User: What chemical problem does this site pose? The target is a radical SAM domain protein from Aquificota, possibly just one domain of it, and the design is a 72-residue minibinder.

Target: MRYIFGPVFSRRLGLSLGVDLVPHKICSMDCLYCEVGPTTEKTVERAEYVPLSGVKAELDEFLAFKPELDFITFSGYGEPTLHSGLGELVRYLKENYPDYRLALLTNATLLYRDDVIEDVKGIDVVLPSLDAATQPTFEKLNRPVKGLMVDDVIAGIGRLIKECDCQTWVETLFVKGINDSPEEVEKLGEVIHALKPHKWQLNTVARPPAYGVEGLSYEELKGIADRVGYPNTEIVARGGVKRRKLPLPDLKEEIYNLVVRRPCPLEEISDALGVSPEEVERAVEELKREGRVKELLFGGEPYVKGLSG

Starting binder: MVDLEELRKKTFELKGLYAIYMAVYEAWEEVEEEGGSDESYPHYSDEEFRDRLLRLARSMRRVADEIEELLR

Predicted complex (target, then binder):
């Protein structure tokens, strides 16, 4: 399959069949956190980036056996609203496969445009991103096409909520030291309260992203949610980080094997092994008493180094 | 006589069913590792995971039987 992918299981949408209309990371932005990687073509020009006939043929083939799906979702490598045929495809699916709900993941940068807002009518759930309330933060974090304004993104989400019969779940992805300042959070909160989305979803970096940015803890996200106080707020940042329960001897050996290869800070050990920082610290203290590791300060940060001995 | 067009359709259906089965199975396994099937996957209870996998397994068996009949 060239144009559809999965199905995948997502926290927000359950079992979802993906539709990738815009290949090769063609996007209106080059976000620091994007898991797809760097944008290969930064543009706001709409075009038929893949042939709609091919997309319809693949959907027809996959949906022919009537699989149980929670959503068919427009997402993928690039920004789906850049595809000039998006509206035609939405109508095709609603007419020919009415038992399936449609979702759209979008950076929202084109939603202020009449042609784009018309194309998304008929979608059941739209998940627009809003990561900044101020232009400097928008430029730093999302790195948009020159001349693209965060106020246009906000206006487009406003049009979506007012003009479409969809659920609107606004996502904010927080990156430590970039869009998480008290001042930026306050302004984001004012915008969210004014827009009144059906949900506000807080996310952060959980995996190595395109540009090596750092995520927030659950407690930091909860603090933001509590400070803003929007009633339909969810923290969705649970991907990728799992907490394992390992017997102490097994944990000690895994830590040793990791840090003998290269020195690591405690946080990196916790993340790499999926074990709580408290358990890692306890195990490291035992390894130190046994003479198997030592702590080093490197730029004021403690690192753990394995001793070959 | 083997109808290659029909065989292709059933072969693709089986592949699709298996992909869906793996997606649901891996999600359930992840939920069990996290200590329960609640907040992480709000669309699915343990009963829903089990029921979906059961229906998928039955569908894969049906399609496999159909492929066998086509190849006889």

Reply: The binder must cover nonpolar side chains while accommodating the charges around them. The target presents Pro7, Phe9, Leu15, Phe62 and Phe65 alongside acidic Glu61, Glu68 and Asp70 and basic Arg11. The binder meets them with two helices and a connecting loop. All structures and outcomes here come from computation, not from experiment.

User: What happens with tyrosine in place of the binder's Ala23, aspartate in place of Ser40 and glutamate in place of Pro42?

Reply: This mutant is predicted to weaken binding greatly, so the starting design remains the current lead. Ala23, in the first helix, lies near the target's Pro7, Phe9 and Leu15, and both loop residues graze its Arg11. The mutant cannot be placed reliably, so crowding by tyrosine is only a guess.

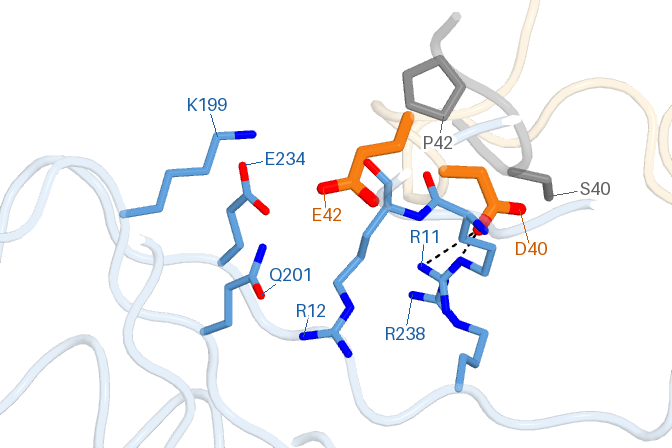
Aspartate in place of Ser40 and glutamate in place of Pro42 near target Arg11 and Glu234, with old side chains gray, new ones orange and target residues blue. Dashes in these pictures mark polar contacts in a single prediction; the discussion ignores those that don't recur across predictions.

User: And tyrosine in place of Phe12, methionine in place of Ile20 and alanine in place of Val63?

Reply: The modelled interface improves, and all three carry forward. In the first helix, Met20 trades the target's Phe62 for Leu15 and Glu68, while Tyr12 loses most of phenylalanine's packing. The binder shifts, and its Tyr44 gains a hydrogen bond to the backbone of target Gly14. Position 63 makes no lasting contact. Flexible methionine may fit better than branched isoleucine, but its effect is not isolated.

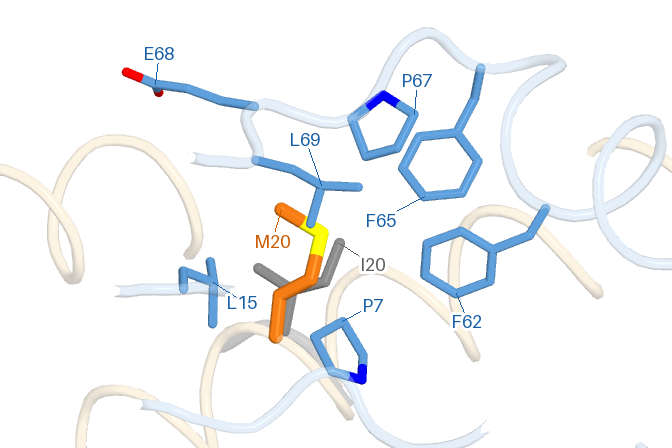
Methionine in place of Ile20 near target Pro7, Leu15, Phe65 and Pro67.

User: What about proline in place of Met20 and glutamine in place of Ala23?

Reply: That is far inferior by the score. In the current lead, Met20 sits among largely nonpolar target residues and Ala23 rests against target Val8. The mutant has no dependable bound structure. Proline may disrupt the helix, and glutamine may be too large.

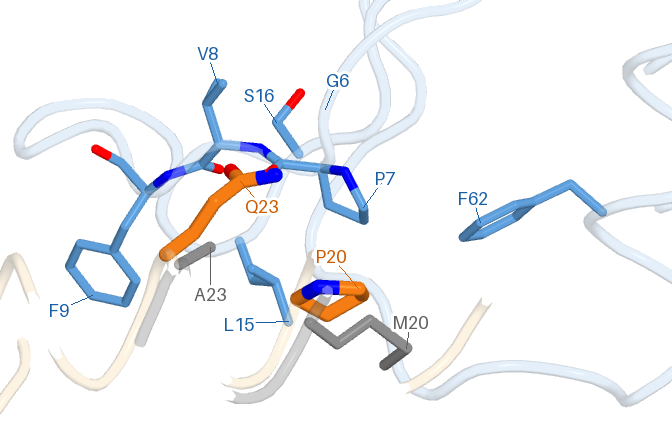
Proline in place of Met20 and glutamine in place of Ala23, overlaid on the earlier pose near target Pro7, Val8 and Leu15.

User: Valine in place of Leu17, leucine in place of Val24 and aspartate in place of Phe49?

Reply: The modelled interaction gets weaker. Val17 still touches target Phe65, and Leu24 adds target Phe9, but position 49 in the second helix loses that ring. The binder moves, and its Tyr44 also leaves Phe9. A carboxylate is probably a poor partner for this aromatic surface.

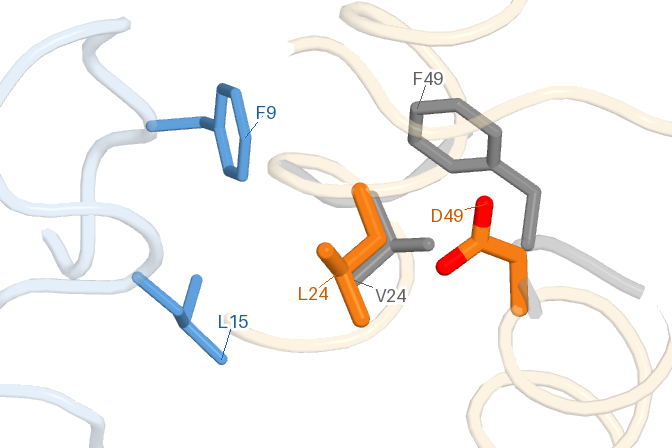
Leucine in place of Val24 and aspartate in place of Phe49 near target Phe9 and Leu15, with the old binder overlaid on the new pose.

User: Tryptophan in place of Glu13, arginine in place of Glu30, glutamine in place of Glu34 and tyrosine in place of Arg52?

Reply: Predicted binding weakens sharply. Glu13 lies against target Phe65, while Glu30, Glu34 and Arg52 pair with the target's Arg238, Arg11 and Asp70, respectively. Losing those complementary charges is a plausible cause, though no trustworthy pose emerges to confirm it.

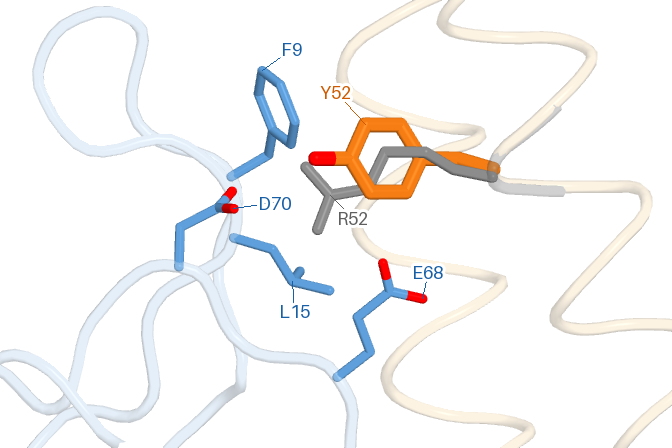
Tyrosine in place of Arg52, overlaid on the earlier pose near target Leu15 and Asp70.

User: How about alanine in place of Gly16 and phenylalanine in place of Tyr41?

Reply: This mutant is superior by the score and becomes the current lead. Glycine hardly reaches the target's Phe62 and Phe65, whereas alanine meets both. In the loop, Phe41 loses a hydrogen bond to the backbone of target Val236 but adds contact with target Arg12. Alanine's methyl may fill a gap and steady the helix, although either mutation could be responsible.

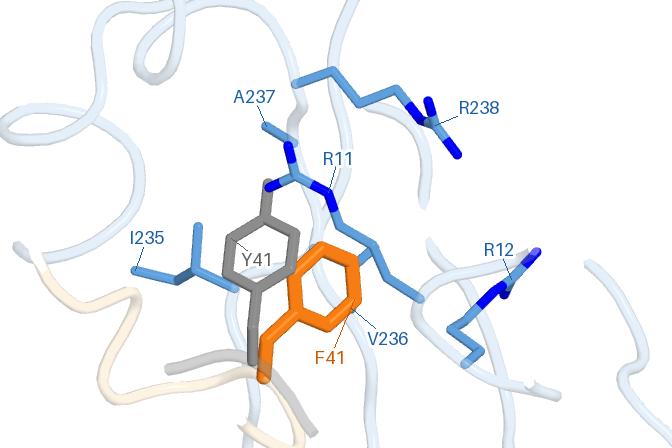
Phenylalanine in place of Tyr41 near target Arg11, Arg12 and Val236.

User: Arginine in place of Glu13, tryptophan in place of Met20 and tyrosine in place of Pro42?

Reply: The modelled interface deteriorates badly. Arg13 keeps target Phe65 and Tyr42 gains target Phe9, but Trp20 exchanges the target's Leu15 and Glu68 for Phe62. The binder shifts, and its Tyr12 and Ala16 lose Phe62, suggesting that the bulky indole displaces them.

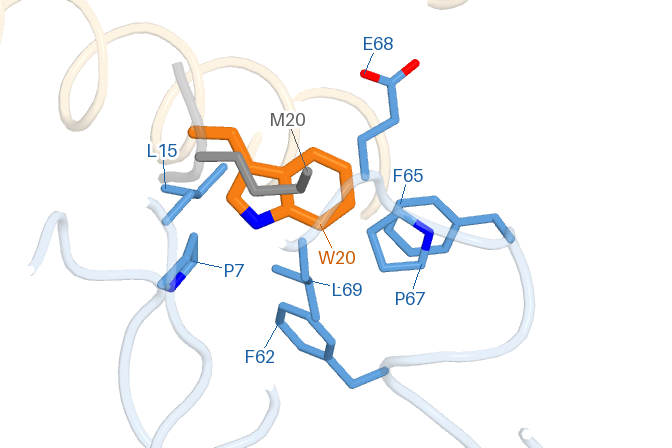
Tryptophan in place of Met20 near target Pro7, Phe62 and Pro67.

User: What do valine in place of Arg8 and arginine in place of Ser40 do?

Reply: They are predicted to weaken binding substantially. Valine cannot keep the first helix's salt bridge to target Glu61. Arg40 gives up serine's contact with target Glu234 and its hydrogen bond to the backbone of target Ile235. Either loss could matter.

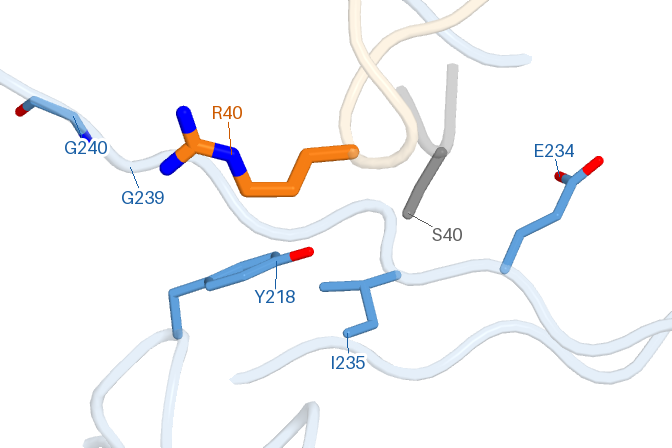
Arginine in place of Ser40 near target Glu234, Ile235 and Gly239.

User: Alanine in place of Arg8, glutamate in place of Tyr12, arginine in place of Glu13 and leucine in place of Ala23?

Reply: The modelled interaction gets much weaker. Positions 8 and 12 both let go of target Glu61, which Glu12 may repel, while Arg13 stays on target Phe65. Leu23 touches more of the target than alanine does, but the binder moves and its Ala16 and Val24 lose contacts. More contact at one position need not mean a better overall fit.

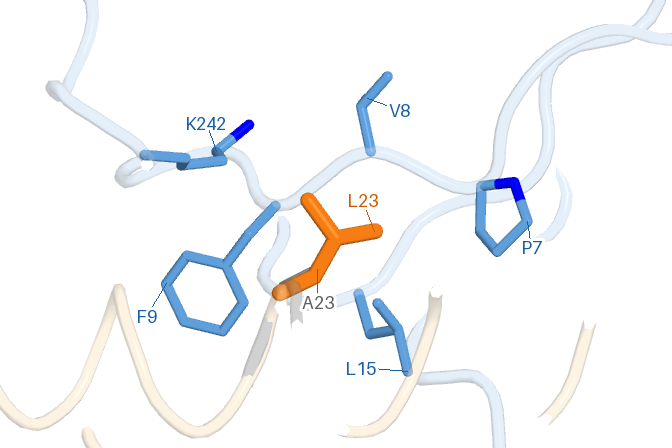
Leucine in place of Ala23 near target Pro7, Val8 and Leu15, with the old binder overlaid on the new pose.

User: Glutamine in place of Tyr25, alanine in place of Val31, alanine in place of Ser40 and tyrosine in place of Phe41?

Reply: Together they are predicted to strengthen binding, and all enter the current lead. Positions 25 and 31 have no stable target contact, and Ala40 gives up serine's hydrogen bond. The restored Tyr41 now lies along the target's Phe9, Ser10 and Arg11, and binder Arg52 also reaches Phe9. The loop may settle better on this stretch, but no single mutation can be credited.

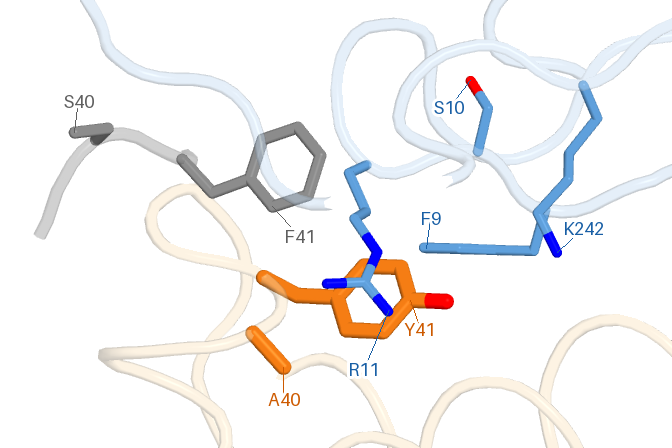
Tyrosine in place of Phe41 and alanine in place of Ser40 near target Phe9, Ser10 and Arg11, with the old binder overlaid on the new pose.

User: And tryptophan in place of Tyr12, lysine in place of Ala40 and tyrosine in place of Arg52?

Reply: By the score, this is far inferior. In an altered pose, Trp12 leaves the target's Glu61 and Phe62 for Met1, and Lys40 finds no steady partner. Tyr52 hydrogen-bonds to target Asp70, which probably does not make up for arginine's salt bridge and its contact with target Phe9.

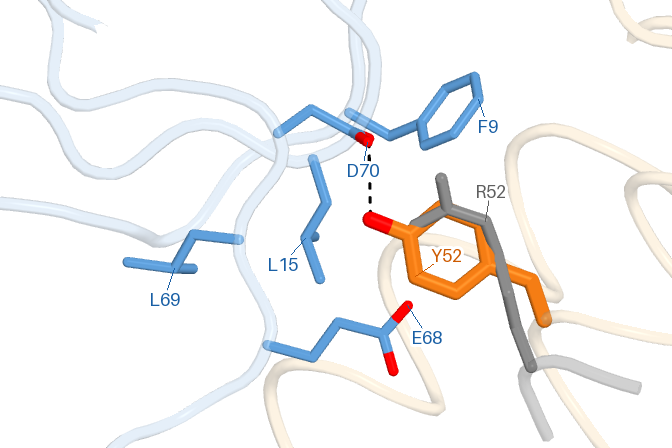
Tyrosine in place of Arg52 near target Phe9, Leu15 and Asp70.

User: Serine in place of Ala40 and lysine in place of Arg52?

Reply: The modelled interface deteriorates. Ser40 gains a backbone hydrogen bond with target Arg11, and Lys52 keeps the salt bridge to target Asp70 but loses target Phe9. Binder Tyr44 switches its hydrogen bond from the target's Gly14 to Asp70. Arginine's flat guanidinium may offer packing that charge alone cannot.

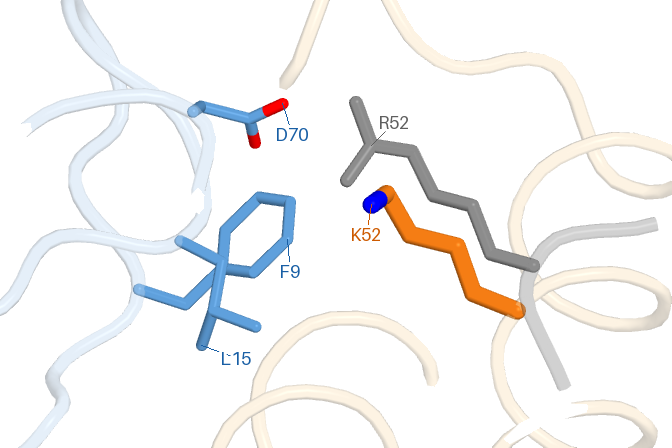
Lysine in place of Arg52 near target Phe9, Leu15 and Asp70.

User: What about methionine in place of Tyr12, tryptophan in place of Ala16, phenylalanine in place of Tyr41 and aspartate in place of His43?

Reply: Binding is predicted to weaken. Trp16 additionally reaches the target's Met1 and Glu61, and Phe41 keeps tyrosine's partners. Met12 disengages, however, and Asp43 loses histidine's faint contacts with the target's Arg11, Lys199 and Glu234. These mixed changes do not single out a cause.

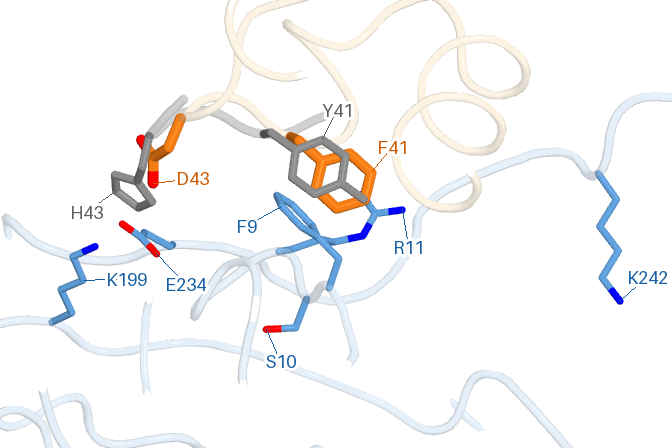
Phenylalanine in place of Tyr41 and aspartate in place of His43 near target Phe9, Arg11 and Glu234.

User: Phenylalanine in place of Ala23, tyrosine in place of Glu30, valine in place of Ala40 and tyrosine in place of Phe49?

Reply: Here the modelled interaction gets far weaker. Phe23 adds target Pro7, but the binder shifts and the salt bridges from its positions 30 and 34 to target Arg11 disappear. Tyr49 only brushes target Phe9, while Val40 remains peripheral. Bulk at position 23 and the lost charge may both contribute.

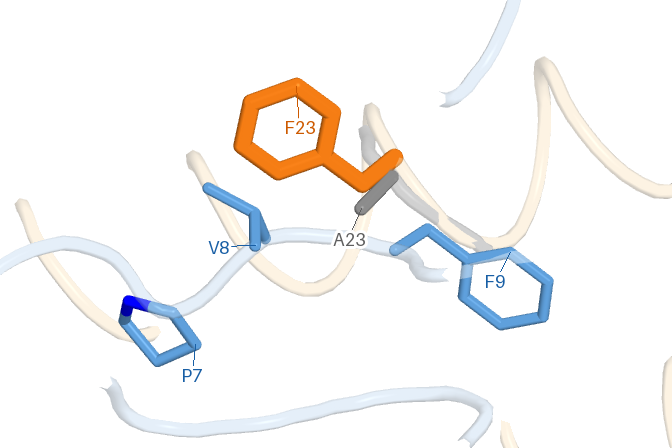
Phenylalanine in place of Ala23 near target Pro7, Val8 and Phe9, with the old binder overlaid on the new pose.

User: Glutamine in place of Glu13, leucine in place of Val24, aspartate in place of Glu34 and threonine in place of Ala40?

Reply: This mutant is inferior to the current lead by the score. All four positions keep their partners, and Asp34 adds a salt bridge to target Arg238. Yet the binder moves, separating its Tyr44 from target Gly14 and its Arg52 from target Phe9, which may outweigh the gain.

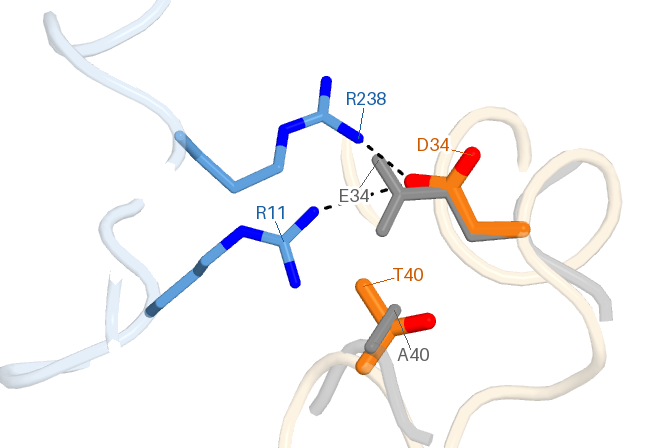
Aspartate in place of Glu34 and threonine in place of Ala40 near target Arg11 and Arg238, with the old binder overlaid on the new pose.

User: Which design is best overall?

Reply: It is the current lead: MVDLEELRKKTYELKALYAMYMAVQEAWEEAEEEGGSDEAYPHYSDEEFRDRLLRLARSMRRAADEIEELLR

It is far superior to the start by the score, and its interface is confidently predicted. Its new residues are Tyr12, Ala16, Met20, Gln25, Ala31, Ala40 and Ala63.

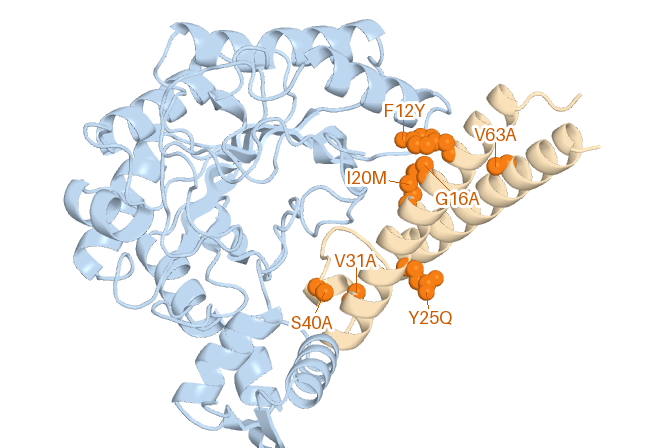
The final complex, with the target pale blue, the binder pale orange and side chains that differ from the start as orange spheres.

User: So what does this target want from a binder?

Reply: The predictions favor a first helix with a closely fitting nonpolar face: small Ala16 against the target's Phe62 and Phe65, flexible Met20 among its Pro7, Leu15 and Pro67, and small Ala23 against its Val8. Aromatic Tyr12 covers the target's Glu61 and Phe62. Target Phe9 is surrounded by the binder's Val24, Ala27, Tyr41, Tyr44, Phe49 and Arg52, with Tyr44 also hydrogen-bonding to the backbone of target Gly14.

Around this core, they favor complementary charges: binder Arg8 for target Glu61, Glu30 and Glu34 for target Arg11, Arg52 for target Asp70, and Arg55 for target Glu68.

They disfavor enlarging the binder's Ala23 or Val24, putting proline or tryptophan at position 20, making Phe49 more polar, and replacing Arg8 or Arg52. Because every mutant combines several mutations, these preferences are inferences from patterns and not isolated effects.